Changing the interface of a minibinder against a ribbon-helix-helix protein

The target, a ribbon-helix-helix domain-containing protein from an unclassified Hyphomicrobium, is represented by this sequence: MLQQRSWREGVPSDGKRPTKRSVIIGKRRTSVIIEDVFWDGLKEMARRRRRTMNRVLLEIATTADEGQSLSSAIRVAVFLHFYDIARGHI

The starting binder is a 94-residue minibinder: SEDLKEAVKKIDAAFDALLRLVERAERGELTEEDAEEVERLKRFFEEFVESKFDEWLEEFEKYGSSFGERLAEYFRRLQKTFEYYINRLLEVFQ

Structure prediction before any mutation:
Amino acid sequence: MLQQRSWREGVPSDGKRPTKRSVIIGKRRTSVIIEDVFWDGLKEMARRRRRTMNRVLLEIATTADEGQSLSSAIRVAVFLHFYDIARGHI
Amino acid sequence: SEDLKEAVKKIDAAFDALLRLVERAERGELTEEDAEEVERLKRFFEEFVESKFDEWLEEFEKYGSSFGERLAEYFRRLQKTFEYYINRLLEVFQ
């Protein structure tokens, strides 16, 4: 019998796998599984905007599309923020 | 821009769908309907995702920030992961 890990043995590893993070959205405590690069990007977004992480997360959660996971909403928001910076838009 | 937001959302959703297929494969639960989804994901990757990644990587490399480089590396690895899993999944149906 082949082990489950055989499917993942050929996957390139950079040591940057998704990590479970405890977060507070408004008054709700929940968790999100997200890659370090996006978590670090979220922290940098908050720093640049002079807002707390919880404030930024609330804004992301409230503008997420219906059915969109929090992890997906965070990745999109972080990507858009830094892509706009890269293009000189902000 | 709404076009950029939608592109990122579509690509993110495609990788989520891919990972769900891998989970089903790990459990021995793939069906013939899944084969159609694998082909759809393969086509989407080749026709849409690759060109978007090339465009985005170009912009991040032009800007030269350390964080932009981290995002670029993330997308390069994601692309290799996609290729690996798609090839493995297609082998199941051959």
């Amino acid at each position: 019998m082949l082990q489950q890990r055989s499917w993942r043995e050929g996957v390139p590893s950079d040591g940057k796998r998704p990590t479970k993070r405890s977060v507070i959205i408004g008054k709700r405590r929940t968790s999100v599984i997200i890659e370090d690069v996006f978590w670090d990007g979220l922290k940098e977004m908050a720093r640049r905007r002079r807002r707390t992480m919880n404030r930024v997360l609330l804004e992301i959660a409230t503008t997420a599309d219906e059915g969109q996971s929090l992890s997906s909403a965070i990745r999109v928001a972080v990507f858009l923020h830094f892509y706009d910076i890269a293009r000189g838009h902000i | 821009s709404e076009d950029l937001k939608e592109a990122v959302k579509k690509i993110d959703a495609a990788f989520d769908a891919l990972l769900r297929l891998v989970e089903r494969a790990e459990r021995g639960e793939l069906t013939e309907e899944d084969a159609e989804e694998v082909e759809r994901l393969k086509r989407f990757f080749e026709e849409f995702v690759e060109s978007k990644f090339d465009e985005w990587l170009e912009e991040f490399e032009k800007y030269g920030s350390s964080f932009g480089e981290r995002l670029a590396e993330y997308f390069r690895r994601l692309q290799k992961t996609f290729e690996y899993y798609i090839n493995r999944l297609l082998e199941v149906f051959q």

The site has two main hydrophobic regions. In one, target V76, F79, L80, F82 and Y83 line a helix, with V37 and F38 nearby, and meet binder L4, V8, W56, F60, F67, L71 and Y74. In the other, target W7 and V11 meet the end of the binder's first helix and the later turns of its third. Salt bridges involve target R8, D14, D40, D65 and R75.

The structures and binding effects described here are plausible, but all are computed predictions, not measurements. Each mutant is made from the baseline, the best design so far, and compared with it.

The binder with E59->Y/Y85->V is predicted to match the baseline. Tyrosine at 59 lies against target Y83 and R87, as the glutamate does, while the short valine at 85 only grazes target W7 and V11. The changes may each be neutral or may offset one another. Neither is kept.

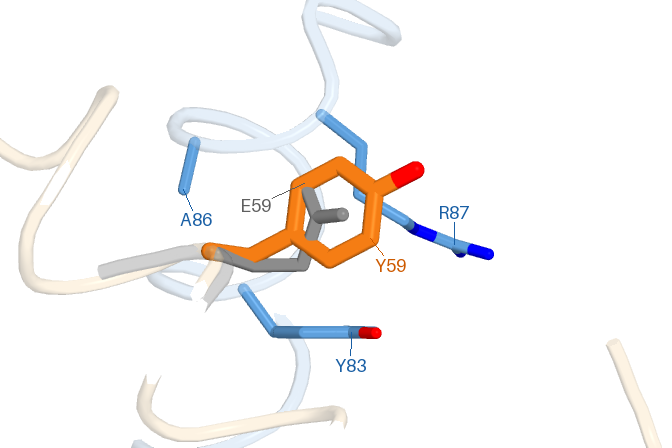
Binder E59->Y beside target Y83, A86 and R87, with the old side chain in gray, the new one in orange and target residues in blue. Here and below, any dashes link polar atoms that lie close in one sampled model; only those that persist from model to model count as bonds in the text.

The computed affinity of the A25->K/E55->A mutant comes out behind the baseline. Binder A25 rests against target W7, but lysine finds no stable contact, and neighboring binder E26 loses that ring too. Position 55 gives up only a marginal contact with target Y83. A long, charged side chain may fit poorly beside the tryptophan, although the changes are not tested separately.

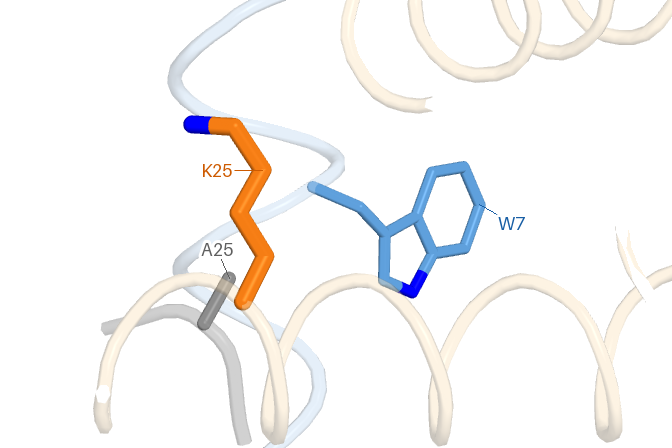
Binder A25->K beside target W7.

Carrying D12->W/W56->L/Y63->D, the binder is expected to attach as firmly as the baseline. Binder D12 trades a hydrogen bond to target S72 and a salt bridge to R75 for tryptophan packing against F38, R75 and V76. Leucine at 56 still meets target F79 and Y83, while aspartate at 63 keeps A86 but loses I85. New nonpolar contact may compensate for the losses, and the baseline stands.

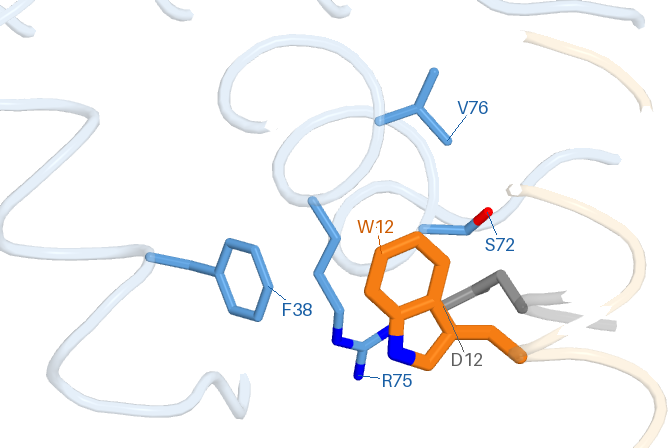
Binder D12->W among target F38, S72, R75 and V76.

Mutant Y74->L is modelled as equivalent to the baseline. In the third helix, leucine retains the tyrosine's contacts with target E35 and F38 but no longer reaches V37. An aromatic ring therefore seems unnecessary here, though the change is not adopted.

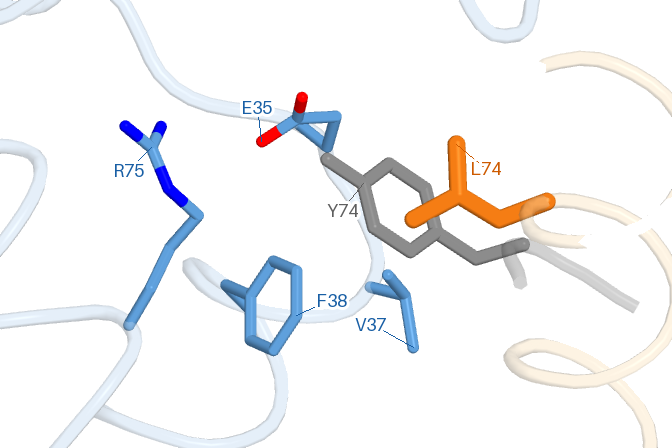
Binder Y74->L with target E35, V37, F38 and R75.

With L71->V, the binder is expected to bind less tightly. The leucine extends from the third helix into a hydrophobic cluster of target V37, F38 and F82. Valine, one carbon shorter, leaves that cluster and touches target F79 instead. Since this change stands alone, it suggests that the position needs reach and shape as well as hydrophobicity.

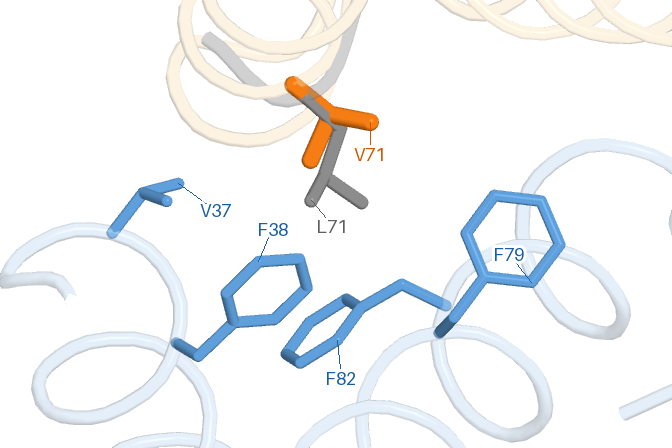
Binder L71->V among target V37, F38, F79 and F82.

The binder with E6->L matches the baseline in predicted affinity. Binder E6, in the first helix, lies near the similarly charged target D65. Leucine removes that pairing without forming a lasting contact of its own. The repulsion is probably weak, and the glutamate stays.

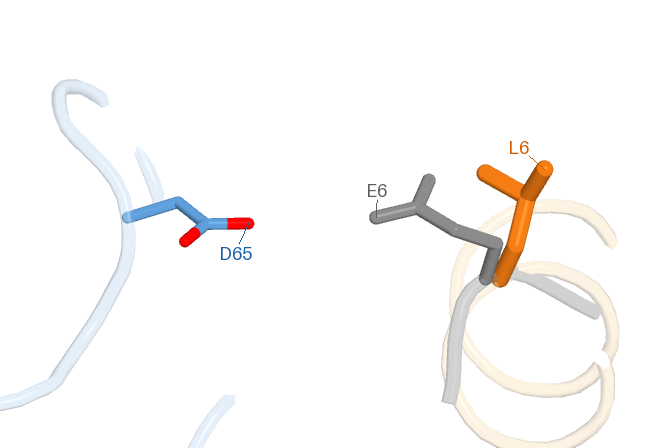
Binder E6->L near target D65.

The predicted affinity of the L4->V/W56->I/Y74->V mutant comes out far behind the baseline. Positions 4 and 56 keep their partners around target F79 and Y83, whereas position 74 loses target E35 and F38 and retains only V37. All the replacements are smaller and branched at the beta carbon, so looser packing or less stable helices could contribute. No single change can be assigned the loss.

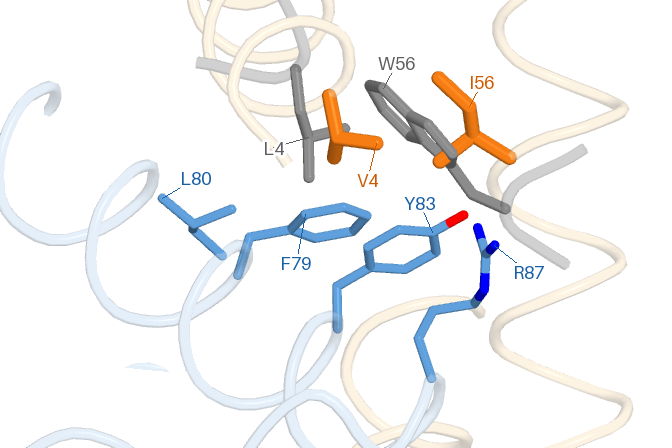
Binder L4->V and W56->I with target F79, L80, Y83 and R87.

Carrying L4->W/Y84->M, the binder is predicted to attach less firmly. Tryptophan at 4 keeps target F79 and Y83 but loses L80. Methionine at 84 still lies on target G10 and V11, but it lacks the tyrosine hydroxyl, and the hydrogen bonds from this position to the backbone of target W7 and G10 disappear. Binder R88 gains backbone hydrogen bonds, apparently without making up the difference.

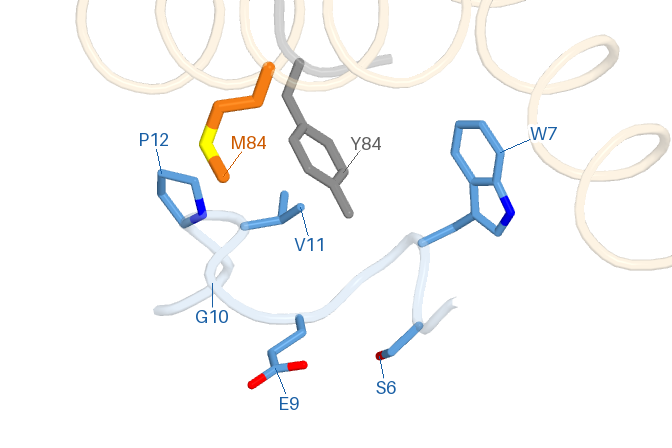
Binder Y84->M beside target S6, W7 and E9 through P12.

Mutant D12->S/F67->H/L89->M behaves in the prediction as a weaker binder. Serine at 12 scarcely reaches target S72 and R75, forfeiting the aspartate's hydrogen bond and salt bridge. Histidine at 67 keeps target F82 but loses V37, D40 and G41, while methionine at 89 stays on target W7. The whole binder also shifts on the target, which makes the cause harder to locate.

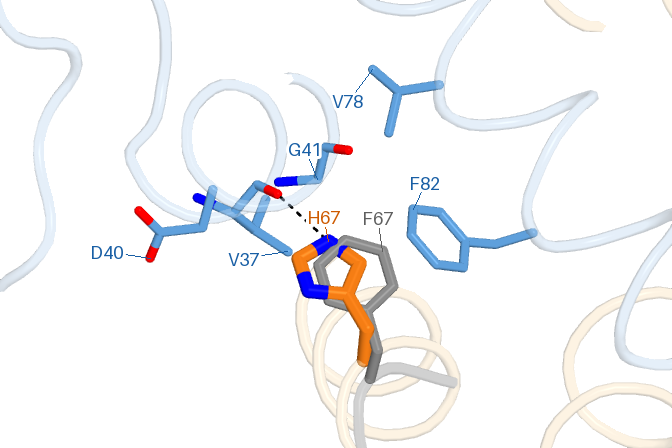
Binder F67->H with target V37, D40, G41, V78 and F82.

With F67->G/Y85->F, the binder is expected to bind just as tightly. Glycine removes nearly all the packing at 67, near the start of the third helix. Phenylalanine at 85 keeps target W7 and V11 and adds R8. Either the ring at 67 contributes less than its contacts imply or gains elsewhere cover its absence. The baseline is unchanged.

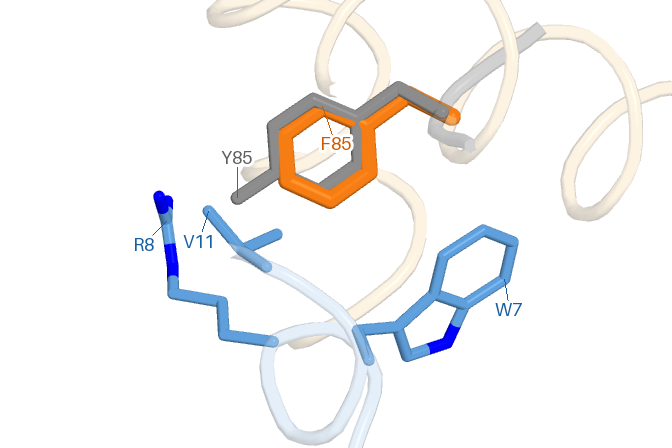
Binder Y85->F beside target W7, R8 and V11.

The binder with E26->W is predicted to underperform the baseline. Near the end of the first helix, the glutamate touches target Q4 and W7 and forms a salt bridge with R8. Tryptophan merely brushes target Q4 and R5, and the hydrogen bonds from binder Y84 to target W7 and from binder R88 to target S6 also go. The glutamate may help hold this target segment in place.

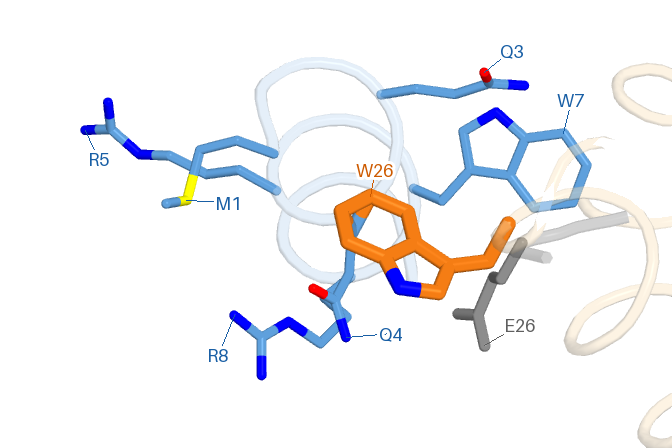
Binder E26->W with target M1, Q3, Q4, R5, W7 and R8.

The computed affinity of the R77->K mutant comes out even with the baseline. Midway along the third helix, lysine preserves the salt bridge to target D14 and touches P12, but loses arginine's hydrogen bond to the backbone of target S13. That bond appears dispensable, though the change is not carried forward.

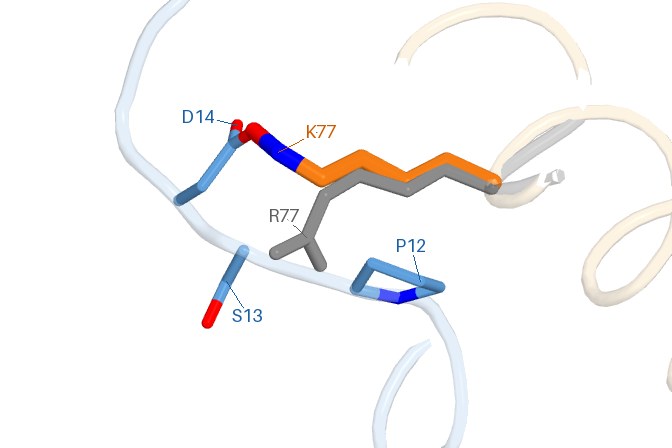
Binder R77->K beside target P12, S13 and D14.

Carrying K9->Y/W56->F, the binder is expected to attach with equal firmness. Position 9 exchanges a salt bridge with target D65 and contact with V76 for packing against Q68. Phenylalanine at 56 still offers an aromatic face to target F79 and Y83, which may explain why the smaller ring is tolerated. The starting design remains the baseline.

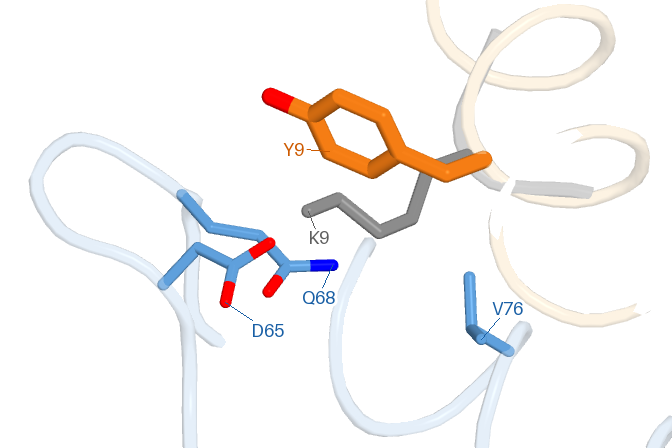
Binder K9->Y with target D65, Q68 and V76.

Mutant F60->N is modelled as a compromised binder. From the second helix, the phenylalanine fits among target F79, F82, Y83 and A86, of which asparagine retains only A86. A small polar amide is probably a poor substitute for a ring against this largely aromatic surface.

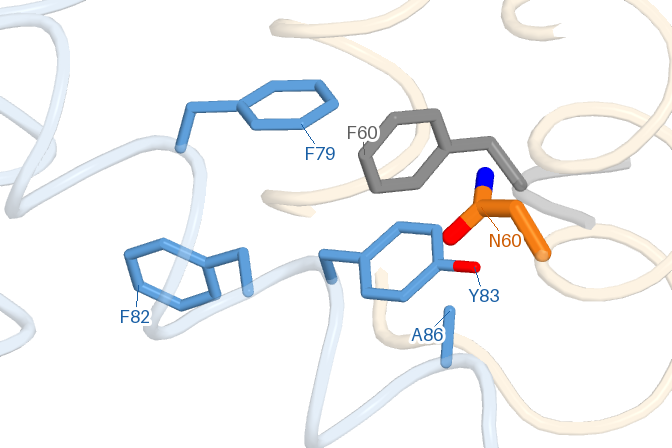
Binder F60->N among target F79, F82, Y83 and A86.

With F48->T/R77->N, the binder is expected to bind more tightly, and this mutant becomes the baseline. Position 48, in the second helix, has no persistent target contact before or after. Asparagine at 77 rests on target P12 and gives up both the salt bridge to D14 and the hydrogen bond to S13. The contacts do not explain the gain, and neither change can be credited alone.

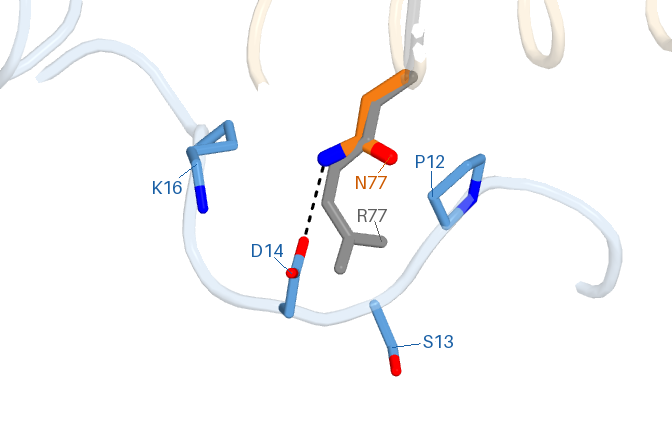
Binder R77->N with target P12, S13, D14 and K16.

The binder with G68->A is predicted to outbind the new baseline, so the change is kept. Neither residue makes a stable target contact, and a hydrogen bond from binder Y74 to target E35 is actually lost. Alanine favors helical structure much more than glycine does, so it may act indirectly by steadying the third helix around binder F67 and L71.

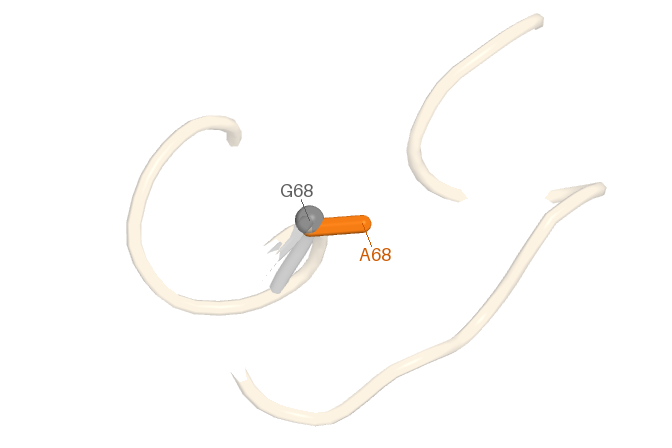
Binder G68->A, with no target residue close enough to be drawn.

The computed affinity of the K9->Y/W56->V/L89->Y mutant falls far behind the baseline. Tyrosine at 9 again trades target D65 and V76 for Q68. Valine at 56 still touches target F79 and Y83, and tyrosine at 89 stays on target W7, although binder V22 loses that ring. Because K9->Y is tolerated alongside W56->F, thin packing at 56 or crowding at 89 seems the likelier cause, but the contacts do not settle it.

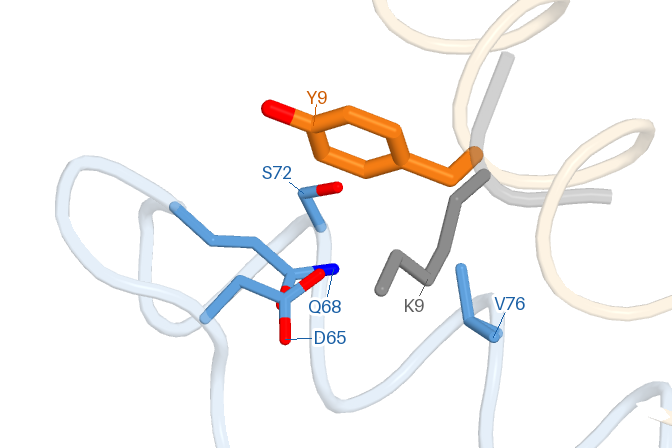
Binder K9->Y with target D65, Q68, S72 and V76.

Carrying V8->A/E59->V/F67->M, the binder is predicted to attach more firmly, and all three changes are kept. Alanine at 8 still meets target V76 and F79. Methionine at 67 holds target G41 and F82 while releasing V37 and D40. Valine at 59 adds target A86 and I90 to the existing contacts with Y83 and R87, and binder K62 and Y63 now reach target I90 and H89, respectively. Broader packing at the target's C-terminal end is a plausible reason, though the gain belongs to the combination.

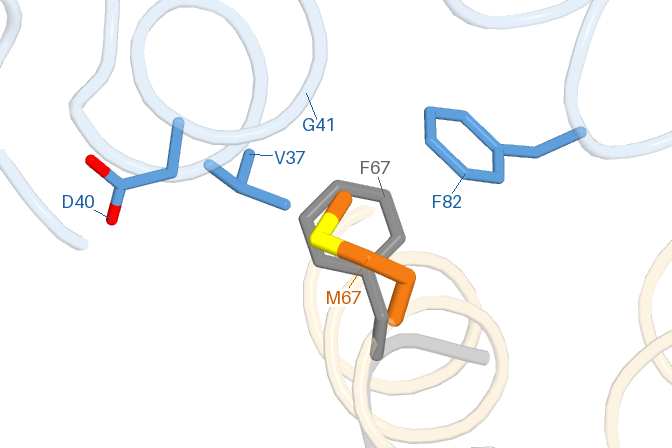
Binder F67->M with target V37, D40, G41 and F82.

The best design thus carries V8->A/F48->T/E59->V/F67->M/G68->A/R77->N. It is predicted to bind far better than the starting design, and its interface is modelled with confidence.

Its sequence is: SEDLKEAAKKIDAAFDALLRLVERAERGELTEEDAEEVERLKRFFEETVESKFDEWLEVFEKYGSSMAERLAEYFRNLQKTFEYYINRLLEVFQ

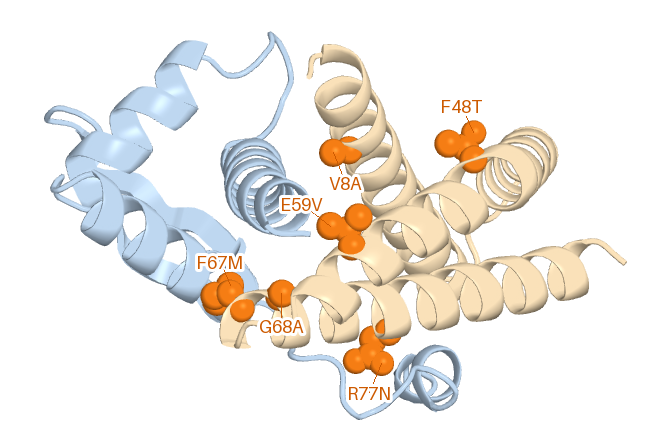
The whole final complex, with the target in pale blue, the binder in pale orange and side chains that differ from the start as orange spheres.

Against this target, the predictions favor well-fitted hydrophobic side chains over target F79, F82, Y83 and the nearby V37 and F38. The clearest evidence is for a phenylalanine ring at binder position 60 and leucine's reach at 71. Binder position 56 accepts tryptophan, phenylalanine or leucine in the combinations tried, and 74 accepts tyrosine or leucine. Around target W7 and R8, the predictions favor glutamate at binder position 26. Less direct evidence supports a small residue at binder position 25 and a hydrogen-bonding tyrosine at 84.

The predictions also favor alanine over glycine at binder position 68, threonine at 48 together with asparagine at 77, and the combination of alanine at 8, valine at 59 and methionine at 67. They argue against a small polar residue at 60, a shortened side chain at 71 and a bulky aromatic in place of the acid at 26. Beta-branched residues at 56 deserve caution, since both of the largest predicted losses include one, though always with other changes. Salt bridges need to be judged individually: the mutant that replaces the partner of target R8 is predicted to be weaker, whereas mutants lacking the partners of target D14 or D65 can hold their own.